# Editing a minibinder against ribosomal RNA small subunit methyltransferase G

The binder covered a largely helical surface of its target, ribosomal RNA small subunit methyltransferase G from an Acidobacteriota bacterium. This surface was rich in positively charged side chains, with threonines and a tryptophan lying among them. The 64-residue binder met it with two helices. All structures, and all judgments of whether an edit raised, lowered or preserved binding, were computed rather than measured.

Target sequence: MLAMSAKDTILRLERLAAQSGLQLNGEQAENLRAYLALLARWNSTVNLTSSVDTDSLLKRLIIEPLIAAKVIPGGELSLLDIGSGNGSPAIPIKLFRPNLHLTMVESKTRKSAFLREALRTLDLQDSTVETARWEDLLLRNDLLESMAFVSVRAVSVDSASLNRLQSFLQYEGKMLLFESSGKTKESRSLSPPLVLMETVQLVESLGSRLVVLQKEKVSR

Starting binder sequence: MKIDLTKEEKELIYESKDVMDELFDKLDEKFEPGSKERKEFIAFVDFYYANLPEVKEEIEEEEQ

Here is the predicted structure of the unmutated complex.
């Protein structure tokens, strides 16, 4: 179960975070350790990830989400995470920004079972899991134009999907796209109402980046 | 909710994992979104997987 002690895990997280310019307080580090411990325990029976022991995996599961969380102001803002999987990036973001109102969307029932257990075990407030395809949630009026943030971690998101996903965003809300190395062009043709706000380097050694899009009001 | 499971029931949960993984994956999209039947399916899946880590740990302890 534990390849490393809790103290060793916390020190490793603090070191990796510092390498990316992040400072974790003790509570943040302990909460992230607890998430990793739960993930490792469940991974023995539900294949949620390959391993949590390598620096590269910890950078992807934890550090990338924490860097991304810096673009989210503190406060009671809403975040809808699409295809939440093993809980990264959503759960680390929520642990760093505890006042967020988090909704994780995951269509695979085995993975959503883990996510609900993570919410319960980590005692994450104002958080829910929707066991659904995100496309089906477009029929939920209470979710339309209601989210301050929508996050997606995928190899790529095509224009048709972006046009549909933006309907969850409130005006001035932001879409957070986690993108892997080697495939993404700087220029992307976007349709109103989405505009490119910024591109943030996540972890240089992984070649990962965060693309931040904003939903602008339709003119006058 | 939580229920007491007999040793035989725990062994069945553990031994059925590979088959249940496949079955649940095939059933994930079979139920109408928002239906009572889908909610009941999700609740059972949650129950099944929530018990697996503890059951696995107990069985491995006994085999020691």
């Amino acid at each position: 179960m534990l390849a490393m002690s809790a103290k060793d895990t916390i020190l490793r997280l603090e070191r990796l975070a510092a390498q990316s310019g992040l400072q974790l307080n003790g509570e943040q580090a302990e909460n992230l350790r607890a998430y990793l411990a739960l993930l490792a325990r469940w991974n023995s029976t539900v294949n949620l990830t390959s391993s949590v022991d390598t620096d590269s995996l910890l950078k992807r599961l934890i550090i990338e989400p924490l860097i991304a969380a810096k673009v989210i102001p503190g406060g009671e803002l809403s975040l809808l995470d699409i295809g939440s999987g093993n809980g990264s990036p959503a759960i680390p973001i929520k642990l760093f920004r505890p006042n967020l109102h988090l909704t994780m969307v995951e269509s695979k029932t085995r993975k959503s079972a883990f996510l609900r257990e993570a919410l319960r075990t980590l005692d994450l407030q104002d958080s829910t899991v929707e066991t659904a395809r995100w496309e089906d949630l477009l029929l939920r009026n209470d979710l339309l134009e209601s989210m301050a943030f929508v996050s997606v971690r995928a190899v790529s998101v095509d224009s048709a999907s972006l046009n549909r996903l933006q309907s969850f965003l409130q005006y001035e809300g932001k879409m957070l796209l986690f993108e892997s190395s080697g495939k993404t062009k700087e220029s992307r043709s976007l349709s109103p109402p989405l505009v490119l706000m910024e591109t943030v380097q996540l972890v240089e050694s992984l070649g990962s980046r965060l693309v931040v899009l904003q939903k602008e009001k339709v003119s006058r | 909710m939580k229920i007491d499971l007999t040793k035989e029931e725990k062994e069945l949960i553990y031994e059925s994992k590979d088959v249940m993984d496949e079955l649940f994956d095939k059933l994930d999209e079979k139920f109408e979104p928002g239906s009572k039947e889908r909610k009941e399916f999700i609740a059972f899946v949650d129950f099944y997987y929530a018990n697996l880590p503890e059951v696995k740990e107990e069985i491995e302890e006994e085999e020691q």

At the start, acidic residues on the binder's first helix faced target K108, R110 and R133. The second helix ran from target T131, past T109, to the stretch from R41 to V46.

## 1. V45S

With V45S, the predicted affinity of the binder for the target rose. The valine, midway along the second helix, had rested against target T109, whereas the smaller, polar serine only grazed T109 and A113. Binder Y49 and A50 settled against target T109 and W42, respectively, so removing bulk may have let the helix sit closer. Binder D25 gained a salt bridge to target K108, while binder D21 lost its own to R110. This variant became the current lead.

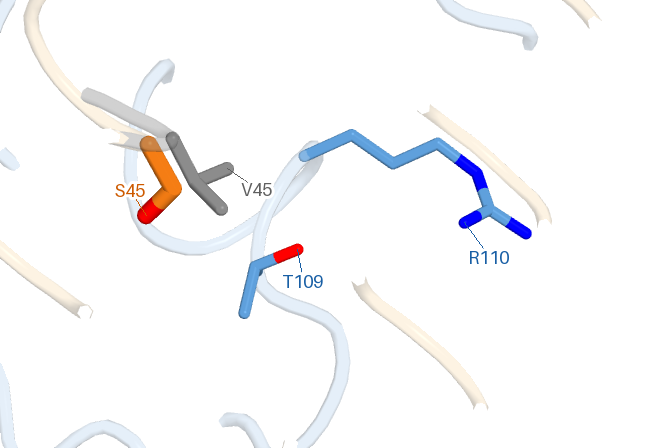
V45S beside target T109 and R110, with the old side chain in gray, the new one in orange and target residues in blue. Dashes in these pictures mark polar contacts in a single prediction; the description keeps to bonds found in a majority of the models.

## 2. K56W

What K56W did, basically, was reduce predicted binding. The lysine, late in the second helix, had lain against target S44 and T45, but the tryptophan kept only T45. A flexible, charged chain may suit these small polar residues better than a rigid ring does. The edit was dropped.

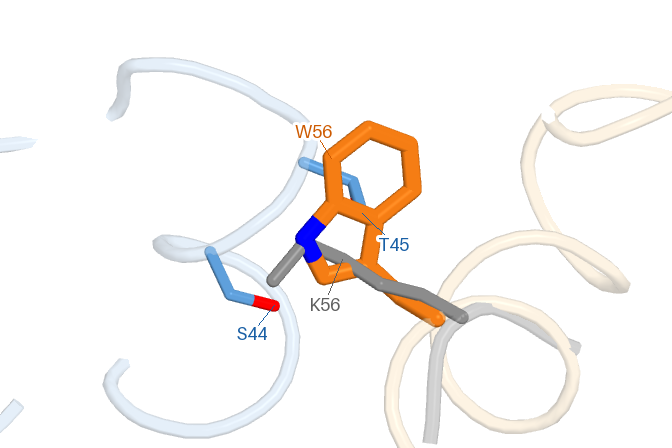
K56W beside target S44 and T45.

## 3. Y49F

Predicted binding with Y49F held. On the second helix, the phenylalanine touched target W42, T109, R110 and A113 just as the tyrosine had, which suggested that the hydroxyl added little to the ring's contribution. The current lead kept Y49.

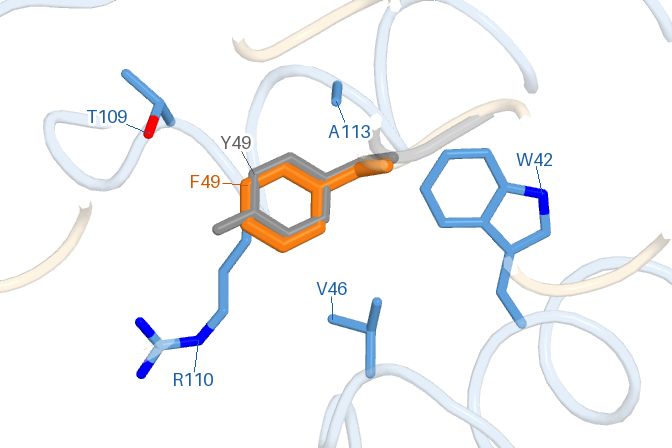
Y49F among target W42, V46, T109, R110 and A113.

## 4. P33T/R38H/F41H

Modelled engagement of the target by the P33T/R38H/F41H variant intensified. In the binder's loop, proline had made no lasting contact, while threonine reached target D136 and hydrogen-bonded to it. On the second helix, H38 preserved the arginine's hydrogen bond to the backbone of target T131, and H41 took over the phenylalanine's place against target T109. Binder D28 also gained hydrogen bonds to T109.

The new loop bond could explain the gain, as could removing an arginine near a positive surface, but no edit was tested alone. All three were carried forward with V45S as the current lead.

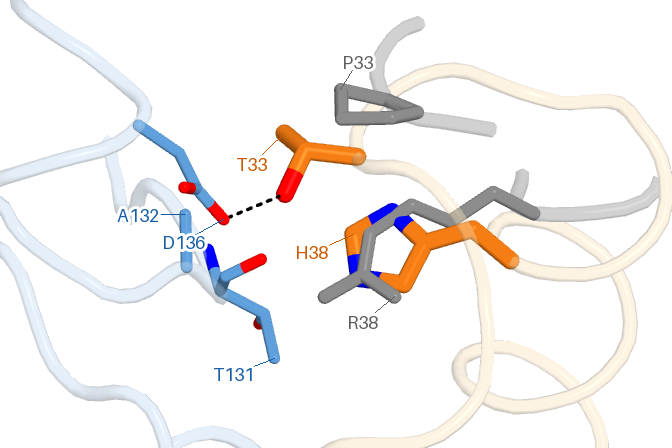
R38H and P33T with target T131, A132 and D136.

## 5. I42V

As for I42V, the binder was predicted to bind about as well as before. Valine, one carbon smaller, still leaned on target T131 from the second helix, so either branched hydrophobic side chain seemed sufficient. The current lead kept I42.

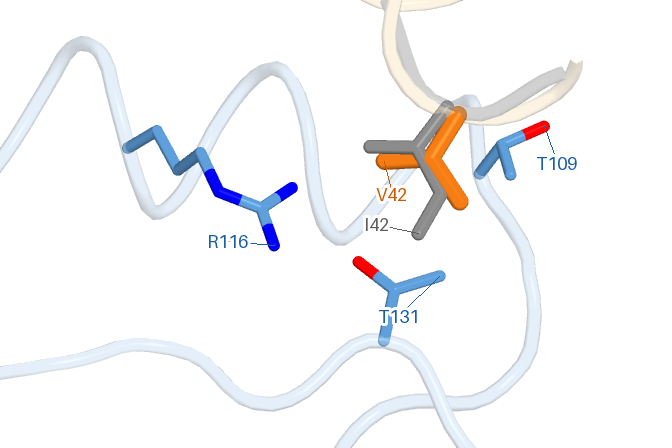
I42V near target T109, R116 and T131.

## 6. E29D/Y49W/L52A

Under E29D/Y49W/L52A, computed affinity went down sharply. Tryptophan at binder position 49 kept target W42 and R110 but exchanged V46 for A113. Alanine at 52 gave up the leucine's contact with target T45, and position 29, on the first helix, stayed at the fringe near target R133.

Binder K17 also lost its hydrogen bond to the backbone of target T45, and binder D25 its salt bridge to R110, though it gained one to K108. A larger ring beside a new gap may have disturbed the fit. None of the edits was kept.

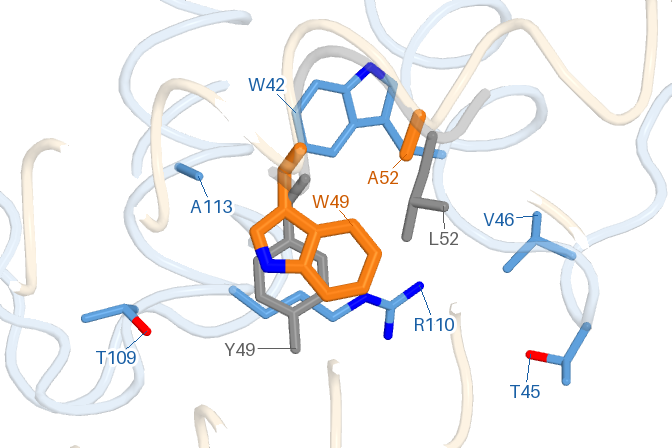
Y49W and L52A with target W42, T45, V46, T109, R110 and A113.

## 7. L52Y

With L52Y, predicted affinity fell. The tyrosine still met target T45, but its second-helix neighbours Y49, A50 and K56 lost touch with target V46, W42 and S44, respectively. Binder K17 also came near the like charge of target R110, although binder D21 regained a salt bridge there. The bulkier ring may have nudged the helix off this patch. The current lead kept L52.

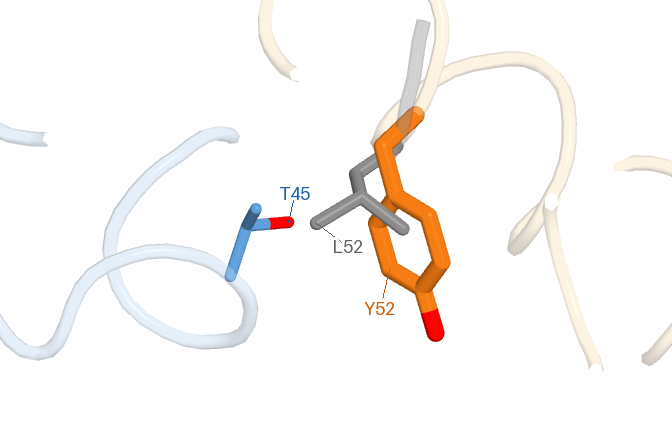
L52Y beside target T45.

## 8. D21L/D25A/Y49Q

What D21L/D25A/Y49Q did was greatly reduce predicted binding. In the current lead, binder D25 formed a salt bridge with target R110, D21 brushed that arginine, and Y49 lay against target W42, V46 and R110. The variant could not be placed reliably on the target, so its contacts were unknown. Stripping both negative charge and an aromatic ring from around R110 was a plausible cause. The edits were discarded.

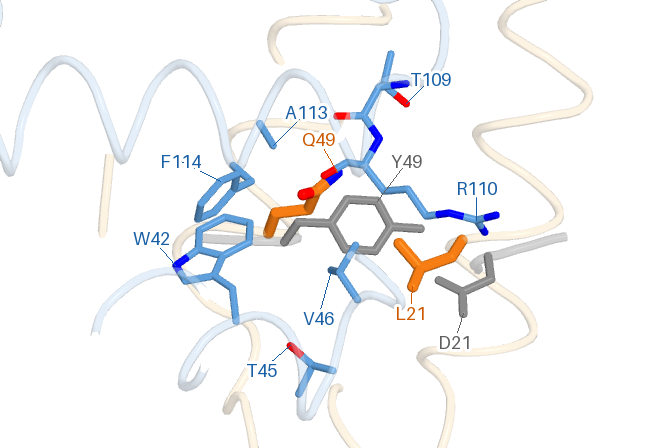
Y49Q and D21L, laid onto the earlier design's pose, near target residues including W42, V46, R110 and F114.

## 9. E61K

Binding with E61K was predicted to hold. Near the end of the second helix, neither glutamate nor lysine made a lasting contact with the target, which probably explained why the charge reversal mattered little. It was not carried forward.

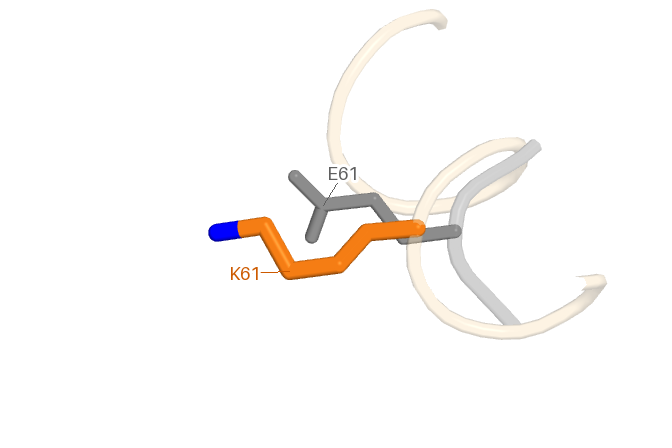
E61K, with no target residue close enough to be drawn.

## 10. S45L

Modelled engagement of the target by the S45L variant waned severely. In the current lead, the serine hydrogen-bonded to target T109. Leucine touched T109 and R110 but had no hydroxyl to offer. Binder D28 no longer nestled against T109, and binder K17 shifted from target T45 to S44. Both the lost bond and the added bulk probably counted against leucine, and S45 stayed.

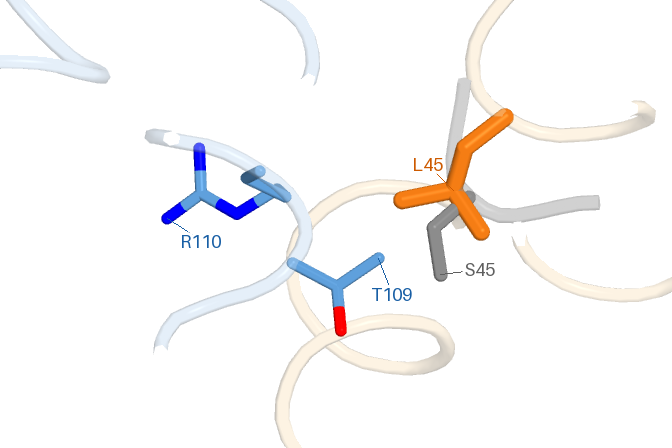
S45L beside target T109 and R110.

## 11. E29D/I42V/A50L

As for E29D/I42V/A50L, the binder ended up with about the same predicted affinity. Binder position 29 still only skimmed target R133, and position 42 still rested on target T131. Leucine at 50 kept the alanine's contact with target W42 and added E117, without evident benefit. The result also made E29D an unlikely cause of the drop in variant 6. The current lead was unchanged.

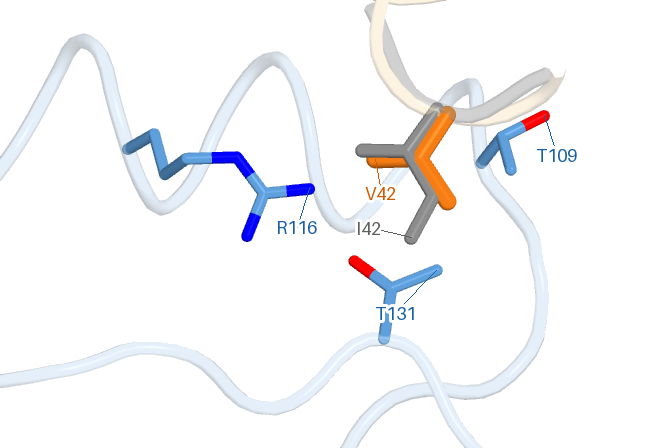
I42V with target T109, R116 and T131.

## 12. K17T/F24Y/I42Q

Under K17T/F24Y/I42Q, computed affinity went down steeply. On the first helix, the short threonine lost the lysine's hydrogen bond to the backbone of target T45, while either ring at 24 scarcely reached target T109. Binder Q42 formed hydrogen bonds to target R116 and T131, but neighbouring H41 came away from T109. The new bonds may not have repaid the loss of the lysine's reach and the isoleucine's hydrophobic surface. The edits were not kept.

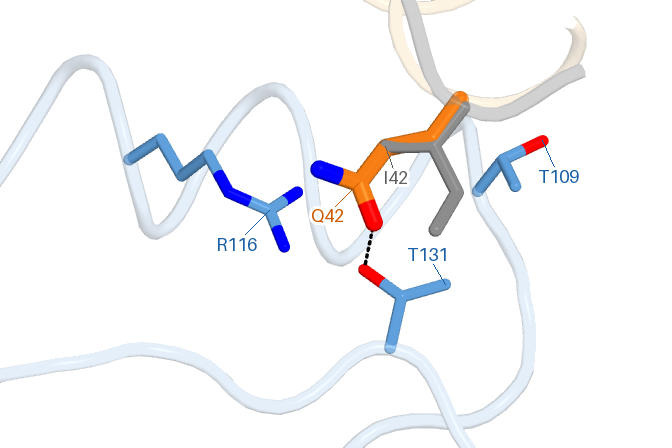
I42Q near target T109, R116 and T131.

## 13. T33P/S45V/L52Y

With T33P/S45V/L52Y, predicted affinity fell a long way. The restored proline and valine touched target D136 and T109, respectively, but without the hydrogen bonds of T33 and S45. Binder Y52 did not hold the leucine's contact with target T45. Valine at 45 and tyrosine at 52 had each been disfavored alone, so both probably contributed, while the proline's share was unclear. The current lead stood.

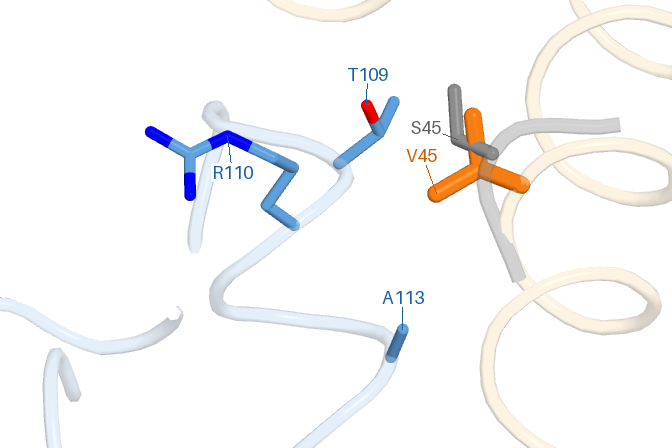
S45V beside target T109, R110 and A113.

## 14. E29R/L52G/E54A

What E29R/L52G/E54A did was cut predicted binding heavily. Arginine at binder position 29 put a positive charge beside target R133, where a negative one had been. Glycine at 52 lost target T45 and may have loosened the helix, and alanine at 54 gave up a faint contact with target R41. Repulsion and lost packing were both plausible causes. The variant was set aside.

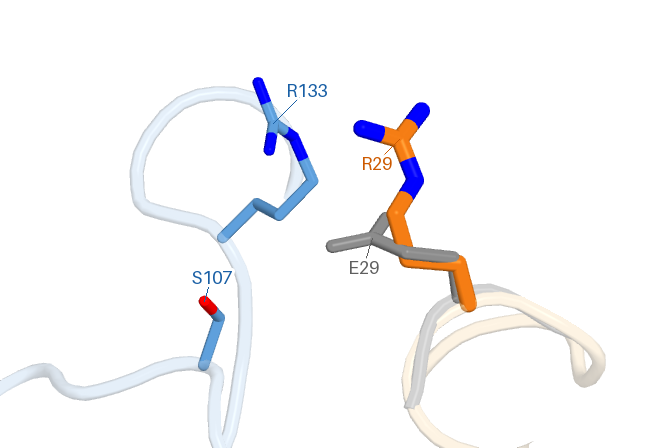
E29R near target S107 and R133.

## 15. H41Q/S45Q/D46A

Predicted binding with H41Q/S45Q/D46A worsened greatly. Binder H41 and S45 had sat against target T109, while binder D46 had touched target A113 and formed a salt bridge with R116. No dependable arrangement of the complex emerged, so new contacts could not explain the result. Alanine could not have kept the salt bridge, and glutamine may have been too large for position 45. None of the edits was kept.

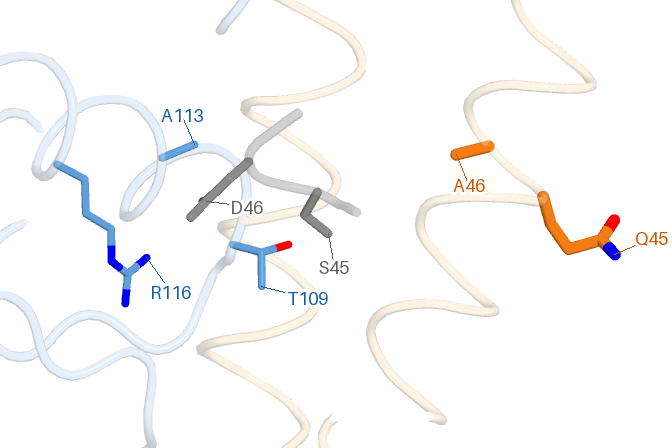
D46A and S45Q, laid onto the earlier design's pose, with target T109, A113 and R116.

## The final design and what the target favored

The best design was variant 4, which carried P33T/R38H/F41H/V45S relative to the start. It was predicted to bind far better than the starting binder, and its interface was modelled with confidence.

Final binder sequence: MKIDLTKEEKELIYESKDVMDELFDKLDEKFETGSKEHKEHIAFSDFYYANLPEVKEEIEEEEQ

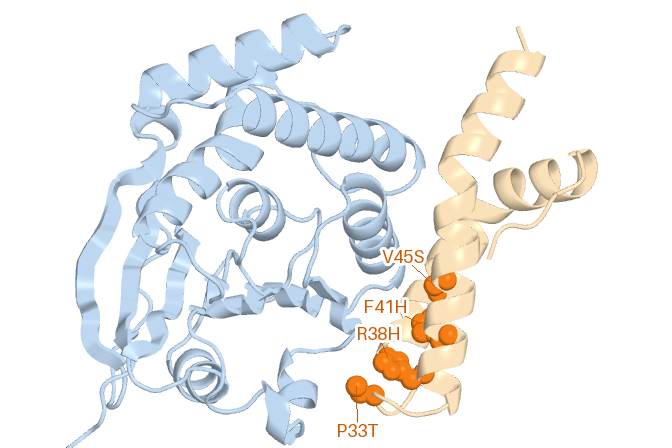
The whole final complex, with the target in pale blue, the binder in pale orange and the side chains that differ from the start as orange spheres.

The predictions favored a small hydrogen-bonding serine at binder position 45, facing target T109 alongside binder D28 and H41. They favored T33, H38 and H41 as a set, with the threonine reaching target D136. Binder D25, D46 and E57 supplied acids for target R110, R116 and R41, and the long binder K17 reached the backbone of target T45, though none of these was tested alone. Packing was served by tyrosine or phenylalanine at binder position 49 against target W42 and R110, leucine at 52 against T45, and isoleucine or valine at 42 against T131.

The predictions argued against larger side chains at binder position 45, tyrosine at 52 and tryptophan at 56. Less directly, the combined edits argued against shrinking position 52, putting tryptophan or glutamine at 49, removing the acids that met the target's arginines, or placing a positive charge beside target R133.